# Substitutions at the interface between a nanobody and a helix-hairpin-helix protein

The target is a bacterial helix-hairpin-helix domain-containing protein: MNFFKTALIAAALFAQSAFAAINVNKASAEQIAEELKGVGITKATAIVAYREQNGPFKTVEELTQVKGIGLKTVEKNREEILLK

The starting binder is a nanobody (VHH): QVQLQESGGGLVQAGGSLRLSCAASGTNVSRNPNGWYRQAPGKEREFVAAITTSGRTRYADSVKGRFTISRDNAKNTVYLQMNSLKPEDTAVYYCAVPDDDDDGDYDIMYWGQGTQVTVSS

A model of the two together, with the target as the first chain:
Amino acid sequence: MNFFKTALIAAALFAQSAFAAINVNKASAEQIAEELKGVGITKATAIVAYREQNGPFKTVEELTQVKGIGLKTVEKNREEILLK
Amino acid sequence: QVQLQESGGGLVQAGGSLRLSCAASGTNVSRNPNGWYRQAPGKEREFVAAITTSGRTRYADSVKGRFTISRDNAKNTVYLQMNSLKPEDTAVYYCAVPDDDDDGDYDIMYWGQGTQVTVSS
Repeated sequence: MNFFKTALIAAALFAQSAFAAINVNKASAEQIAEELKGVGITKATAIVAYREQNGPFKTVEELTQVKGIGLKTVEKNREEILLK
Repeated sequence: QVQLQESGGGLVQAGGSLRLSCAASGTNVSRNPNGWYRQAPGKEREFVAAITTSGRTRYADSVKGRFTISRDNAKNTVYLQMNSLKPEDTAVYYCAVPDDDDDGDYDIMYWGQGTQVTVSS
């Protein structure tokens, strides 16, 4: 990959990390794990399982219904989490 | 060693008010976000209200405009003021506080034993 393509990918990833948001009702476990701090693939898989079993999250704080996700995790990621 | 004690529940007529308290020890409510959750018979526990470390408040849609979460840092206590109560608000109410320990990716929540709120029609 040449320098311009590498720089563009890095800039896009940085912008996504700084201002990007992720729809936790639609995104895959891999996408959730990549975007949310403190949410690895195990917790992200649990998020997907929870929404499939219980329906879509109605509030961001409902993520705390998922084992290992509490209010600190929600507060840390607040600006990155979308429901729609 | 973290202990949470809810109080202020009881029986109230629809349209009435209750104020729930959650006295915490072994942790500082001022250093962490705090929450109220509830569980009605035969239902999953659901989110009610949260207050962030900086003092911003969040509410479930079903209680927004009727319930107010607040915190008294000097008393290490979290409150839930519940106004315009409906029979649908009948549940055991739990406060929840994260562990004070900032140890990696842990996000452990401590829960009280709950306080029963019953709203009669």

The site comprises a helical stretch of the target carrying E61, T64 and Q65, the G68–G70 loop, and the following helix, which presents L71, K72, T73, E75 and R78. The nanobody's framework meets the first stretch, while its CDR loops cover the rest. Residues are numbered sequentially along each chain, without an antibody numbering scheme. All structures and binding outcomes described here are computed predictions rather than measurements. Each trial modifies the best design so far, called the incumbent, and is judged against it.

## 1. T52S + D107F

Binder T52, in CDR2, grazes target E75. In CDR3, D107 hydrogen-bonds to the target backbone at G70, K72 and T73, and to the T73 side chain. Predicted binding is sharply reduced, and the variant has no reliable pose. Aspartate suits the exposed backbone amides at the start of a helix, so a phenyl ring that cannot replace those bonds is the likelier cause, although T52S may contribute.

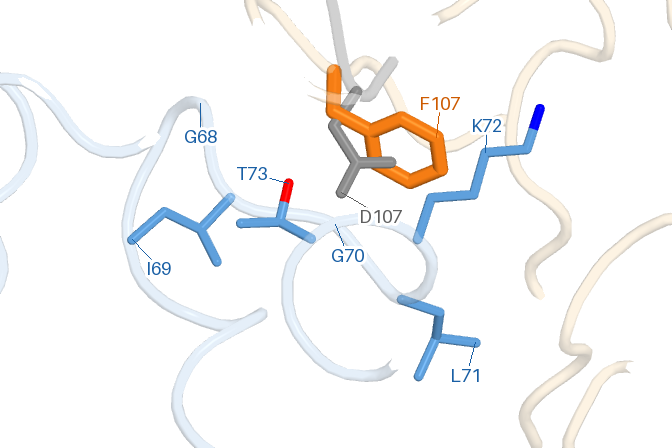
D107F is shown beside target residues G68–T73, with the old side chain gray, the new one orange and the target blue. Here and below, any dashes link polar atoms that lie close in one sampled model; the discussion ignores those that don't recur across predictions.

## 2. D102E + D107L

Binder D107 gives up its hydrogen-bonding group for a leucine side chain, while D102, which only brushes target K72, is lengthened. The calculation strongly disfavors the pair and cannot place the binder with confidence. Because D102E preserves charge, suspicion falls mainly on burying polar target groups against leucine.

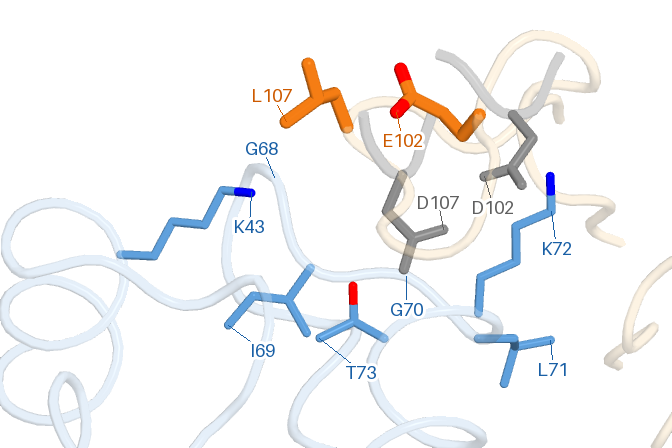
D107L + D102E is laid onto the earlier design's pose, near target K43 and G68–T73.

## 3. N34L + A50G + D105R

Binder N34 lightly touches target L71, A50 grazes E61 and L71, and the backbone of D105 hydrogen-bonds to K43. Predicted binding is reduced. R105 keeps the backbone bond and L34 remains marginal, but G50 has no lasting contact. Binder R58 also leaves target E61, and binder E46 approaches the like-charged target E62. Looser packing or a positive charge near K43 could each be responsible.

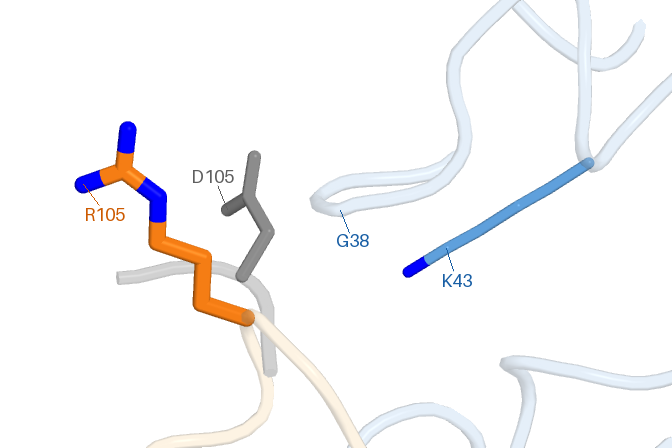
D105R is shown with target G38 and K43.

## 4. N32H + N34I + D100Y

In the binder, N32 hydrogen-bonds to target K72, while N34 and D100 just reach L71 and K72, respectively. This combination is strongly disfavored by the calculation. No dependable pose emerges, so the cause is uncertain, though disturbing two polar neighbors of K72 is a plausible cost.

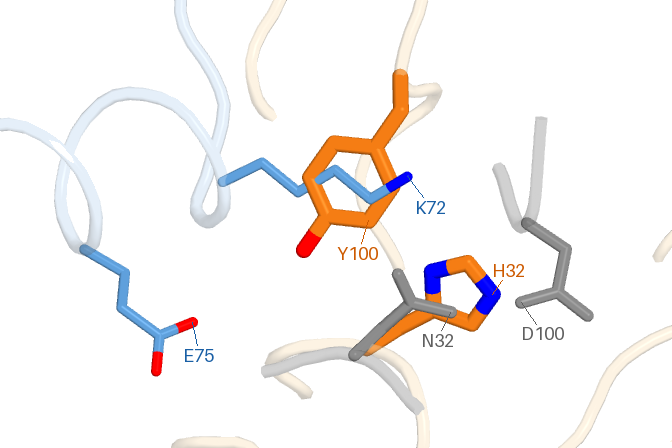
D100Y + N32H is laid onto the earlier design's pose, beside target K72 and E75.

## 5. N34V + R58W + M109V

Binder R58 rests against target E61 and the like-charged R78, M109 lies over G70 and L71, and N34 skims L71. Predicted binding falls steeply, leaving no trustworthy pose. Valine may be too short to replace methionine, or tryptophan too bulky for position 58, but the effects cannot be separated.

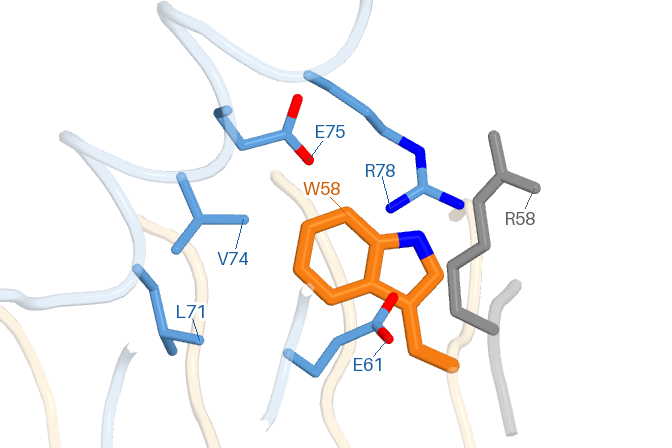
R58W is shown among target E61, L71, V74, E75 and R78.

## 6. T52K + R58N

These CDR2 substitutions put a positive charge on T52, at the edge of target E75, and remove one from R58, beside target E61 and R78. The calculation disfavors the exchange and finds no convincing pose. The charge pattern looks reasonable, so lost arginine packing or crowding by lysine may outweigh any electrostatic gain. The starting design remains the incumbent.

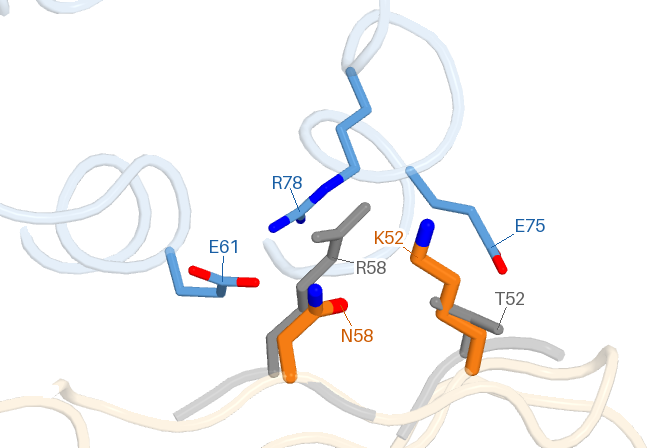
R58N + T52K is shown with target E61, E75 and R78.

## 7. P98N + D100N + Y106D

Within CDR3, P98 rests on target K72, D100 grazes it, and Y106 has no persistent contact. Predicted binding is improved, and all three substitutions enter the incumbent.

N98 lies against target G70, L71 and K72 and hydrogen-bonds to the backbone of the latter two, while N100 and D106 make no steady contact. In the framework, Y37 gains a hydrogen bond to the target E61 backbone and R45 gains one to Q65. In exchange, binder P33 and T53 lose their contacts with target E75, and E46 nears the like-charged target E62. P98N is the most plausible contributor, since its amide offers hydrogen bonds that a proline ring cannot, but it is not tested alone.

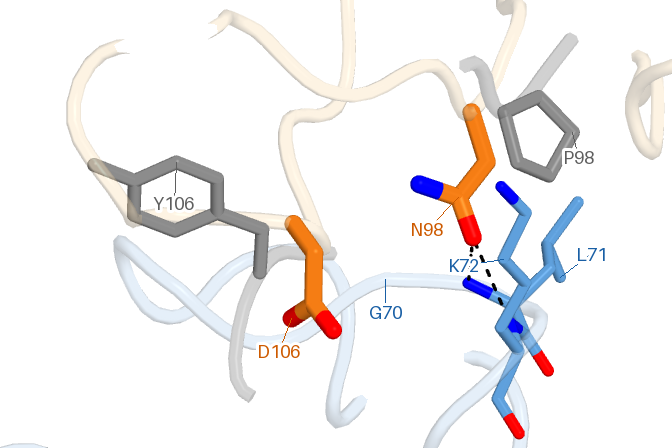
P98N + Y106D is shown with target G70, L71 and K72.

## 8. P33V + T52L + N98L

In the incumbent, P33 sits against target L71 and K72, T52 leans on E75, and N98 bonds to the L71 and K72 backbone. The variant is heavily disfavored by the calculation, and its placement is unresolved. Leucine resembles asparagine in size but lacks its polar group, which suggests that filling position 98 is not enough. Losing the rigidity of P33 or enlarging T52 could also matter.

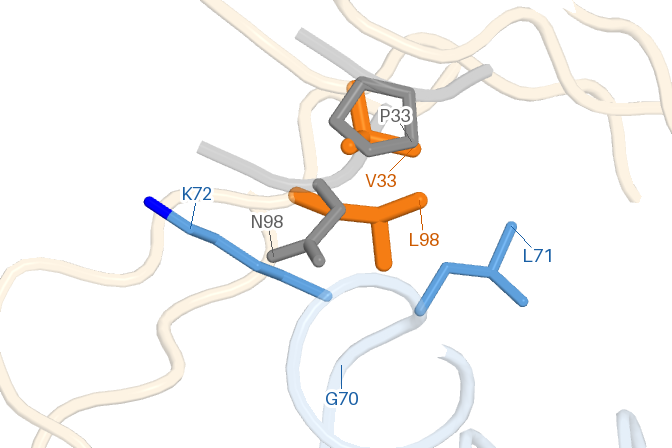
N98L + P33V is shown beside target G70, L71 and K72.

## 9. N34M + S54D

Binder N34 has only a glancing contact with target L71, and S54 has no stable partner on the target. The calculation favors this pair, and both substitutions are carried forward. M34 still only skims L71 and D54 makes no lasting contact, but binder R56 gains a salt bridge to target E75. The benefit may therefore be indirect, perhaps through the positioning of CDR2, and cannot be assigned to either substitution.

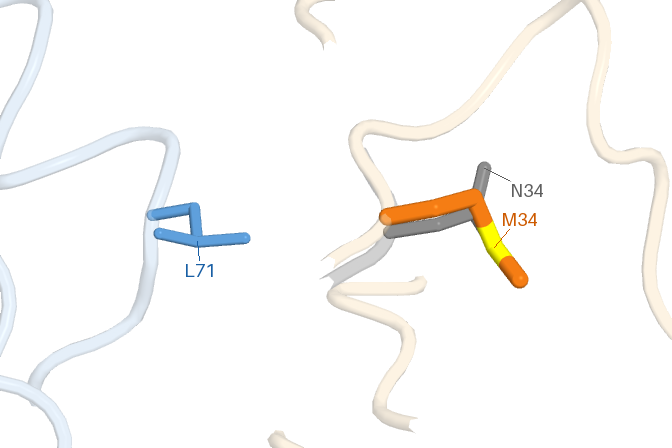
N34M is shown next to target L71.

## 10. G35V + D106N + D107N

Binder G35 and D106 lightly touch target L71 and K43, respectively. D107 now rests on I69 and G70 and hydrogen-bonds to G70 and T73. Predicted binding is greatly reduced, with no reliable pose. Asparagine preserves the shape of aspartate, so charge may matter at position 107, although crowding by V35 or neutralizing D106 could also explain the loss.

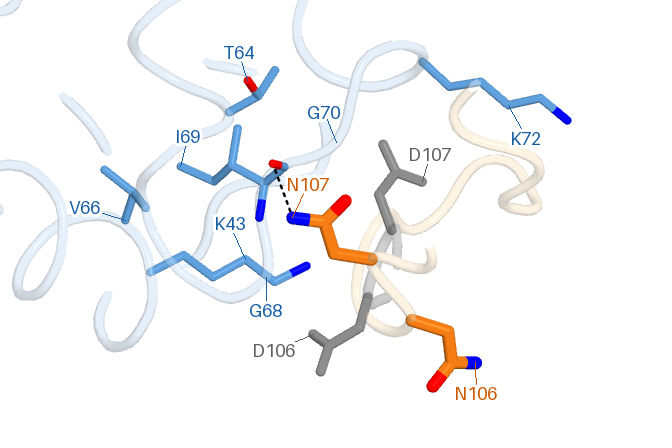
D107N + D106N is shown with target residues including K43, I69, G70 and K72.

## 11. N28T + N32E + G104D

Binder N32 hydrogen-bonds to target K72, whereas N28 and G104 have no regular contacts. Predicted binding is essentially unchanged, and the incumbent stays. E32 forms a salt bridge with K72, but binder R56 loses its bridge to E75 and A50 its packing against L71. T28 and D104 remain unengaged. The gain and losses may roughly cancel.

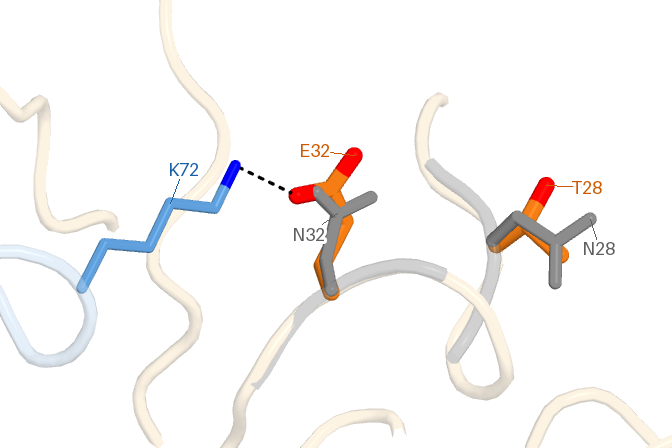
N32E + N28T is shown with target K72.

## 12. N32E + I108K

The same replacement of binder N32, the partner of target K72, now accompanies a substitution at I108, which has no sustained target contact. This variant is disfavored by the calculation. E32 again pairs with K72 while the bridge from R56 to E75 disappears, and K108 finds no partner. The trade of salt bridges may be unprofitable, or lysine may disturb the acidic CDR3.

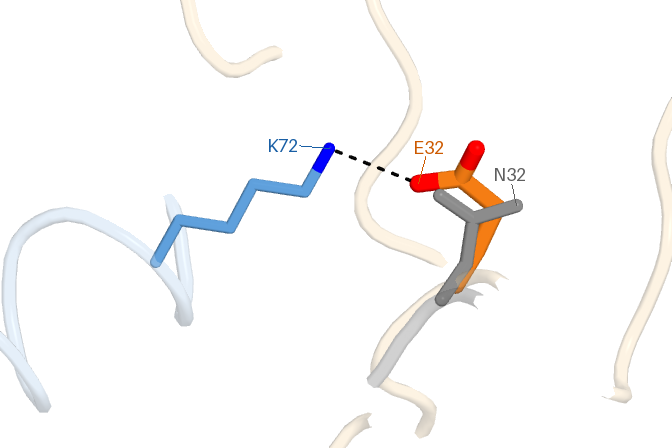
N32E is shown beside target K72.

## 13. N32W + D107S

Both binder residues supply hydrogen bonds, N32 to target K72 and D107 to G70 and T73. A large reduction in predicted binding follows, and no credible pose is found. Serine is polar but short and uncharged, so it probably cannot cap the helix as aspartate does. The bulk of W32 may add to the penalty.

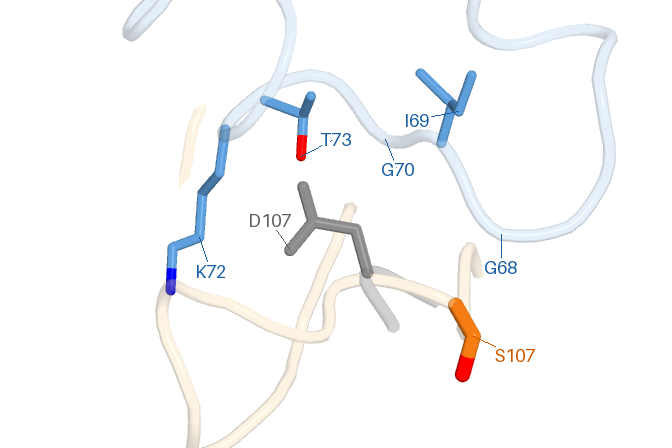
D107S is shown with target G68, I69, G70, K72 and T73.

## 14. N28T + N32E

This trial repeats trial 11 without G104D, changing the binder's unengaged N28 and its K72 partner, N32. Predicted binding is reduced. Once more E32 bridges to target K72 and R56 loses E75. The comparison suggests that G104D offsets the cost of this pair, although no direct contact explains how.

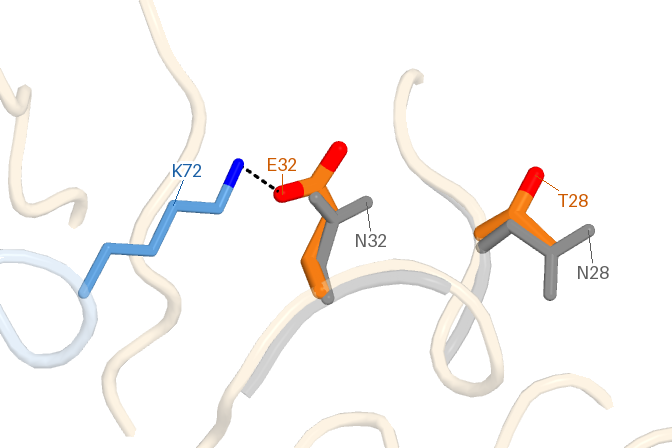
N32E + N28T is shown near target K72.

## 15. A50L + D99E

Binder A50 sits against target L71, and D99 has no consistent target contact in the incumbent. The calculation strongly disfavors the pair. L50 reaches both E61 and L71, E99 stays unengaged, and binder R45 loses a hydrogen bond to Q65. These modest changes do not readily explain so large a drop, though the bigger side chain might wedge the framework away from the target.

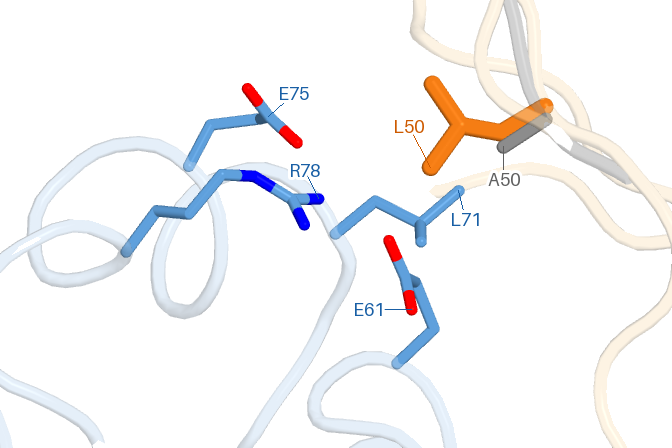
A50L is shown among target E61, L71, E75 and R78.

## 16. D105N + D107W

Binder D105 now only brushes target K43, while D107 maintains its hydrogen bonds to G70 and T73. Predicted binding is severely reduced, and the binder cannot be reliably placed. Tryptophan probably both crowds the loop and fails to replace the carboxylate, in keeping with the other substitutions at position 107.

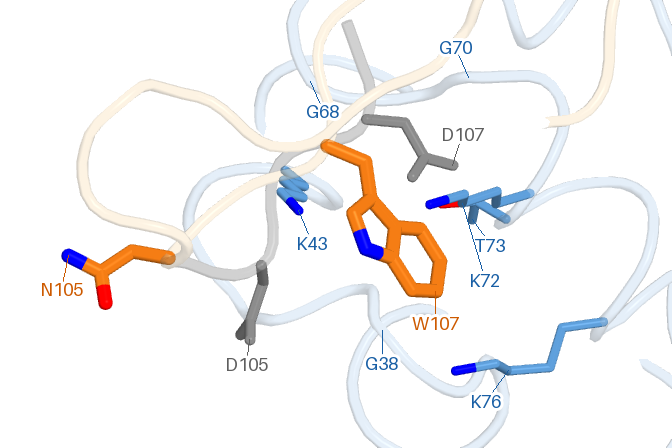
D107W + D105N is shown with target residues including K43, G70, K72 and T73.

## The final design and the target's preferences

The best design overall is the incumbent from trial 9: QVQLQESGGGLVQAGGSLRLSCAASGTNVSRNPMGWYRQAPGKEREFVAAITTDGRTRYADSVKGRFTISRDNAKNTVYLQMNSLKPEDTAVYYCAVNDNDDDGDDDIMYWGQGTQVTVSS

It carries N34M + S54D + P98N + D100N + Y106D. Its predicted binding is greatly improved over the start, and its interface is modelled with moderate confidence.

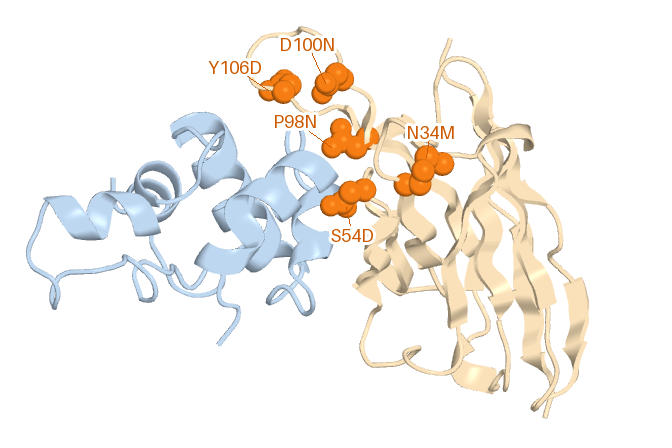
The whole final complex is shown with the target pale blue, the binder pale orange and the side chains that differ from the start as orange spheres.

The predictions favor compact polar side chains where the target's G68–G70 loop enters the helix: aspartate at binder position 107 and asparagine at 98, both bonding to the target backbone. Every variant lacking D107 is strongly disfavored, although each also carries other substitutions. Around target L71, the favored binder offers nonpolar packing from P33, a small A50 and a long M109, with N32 bonding to neighboring K72. Binder R56 and R58 supply positive charge to target E75, while framework Y37, R45 and F47 provide hydrogen bonds and aromatic packing along E61–Q65.

The same predictions argue against hydrophobic replacements at 98 or 107, loss of the charge at 107, and added bulk at 50, 52 or 58, though all of this evidence comes from combined substitutions. They also give no advantage to glutamate at 32, whose salt bridge to target K72 always comes with the loss of the one between binder R56 and target E75.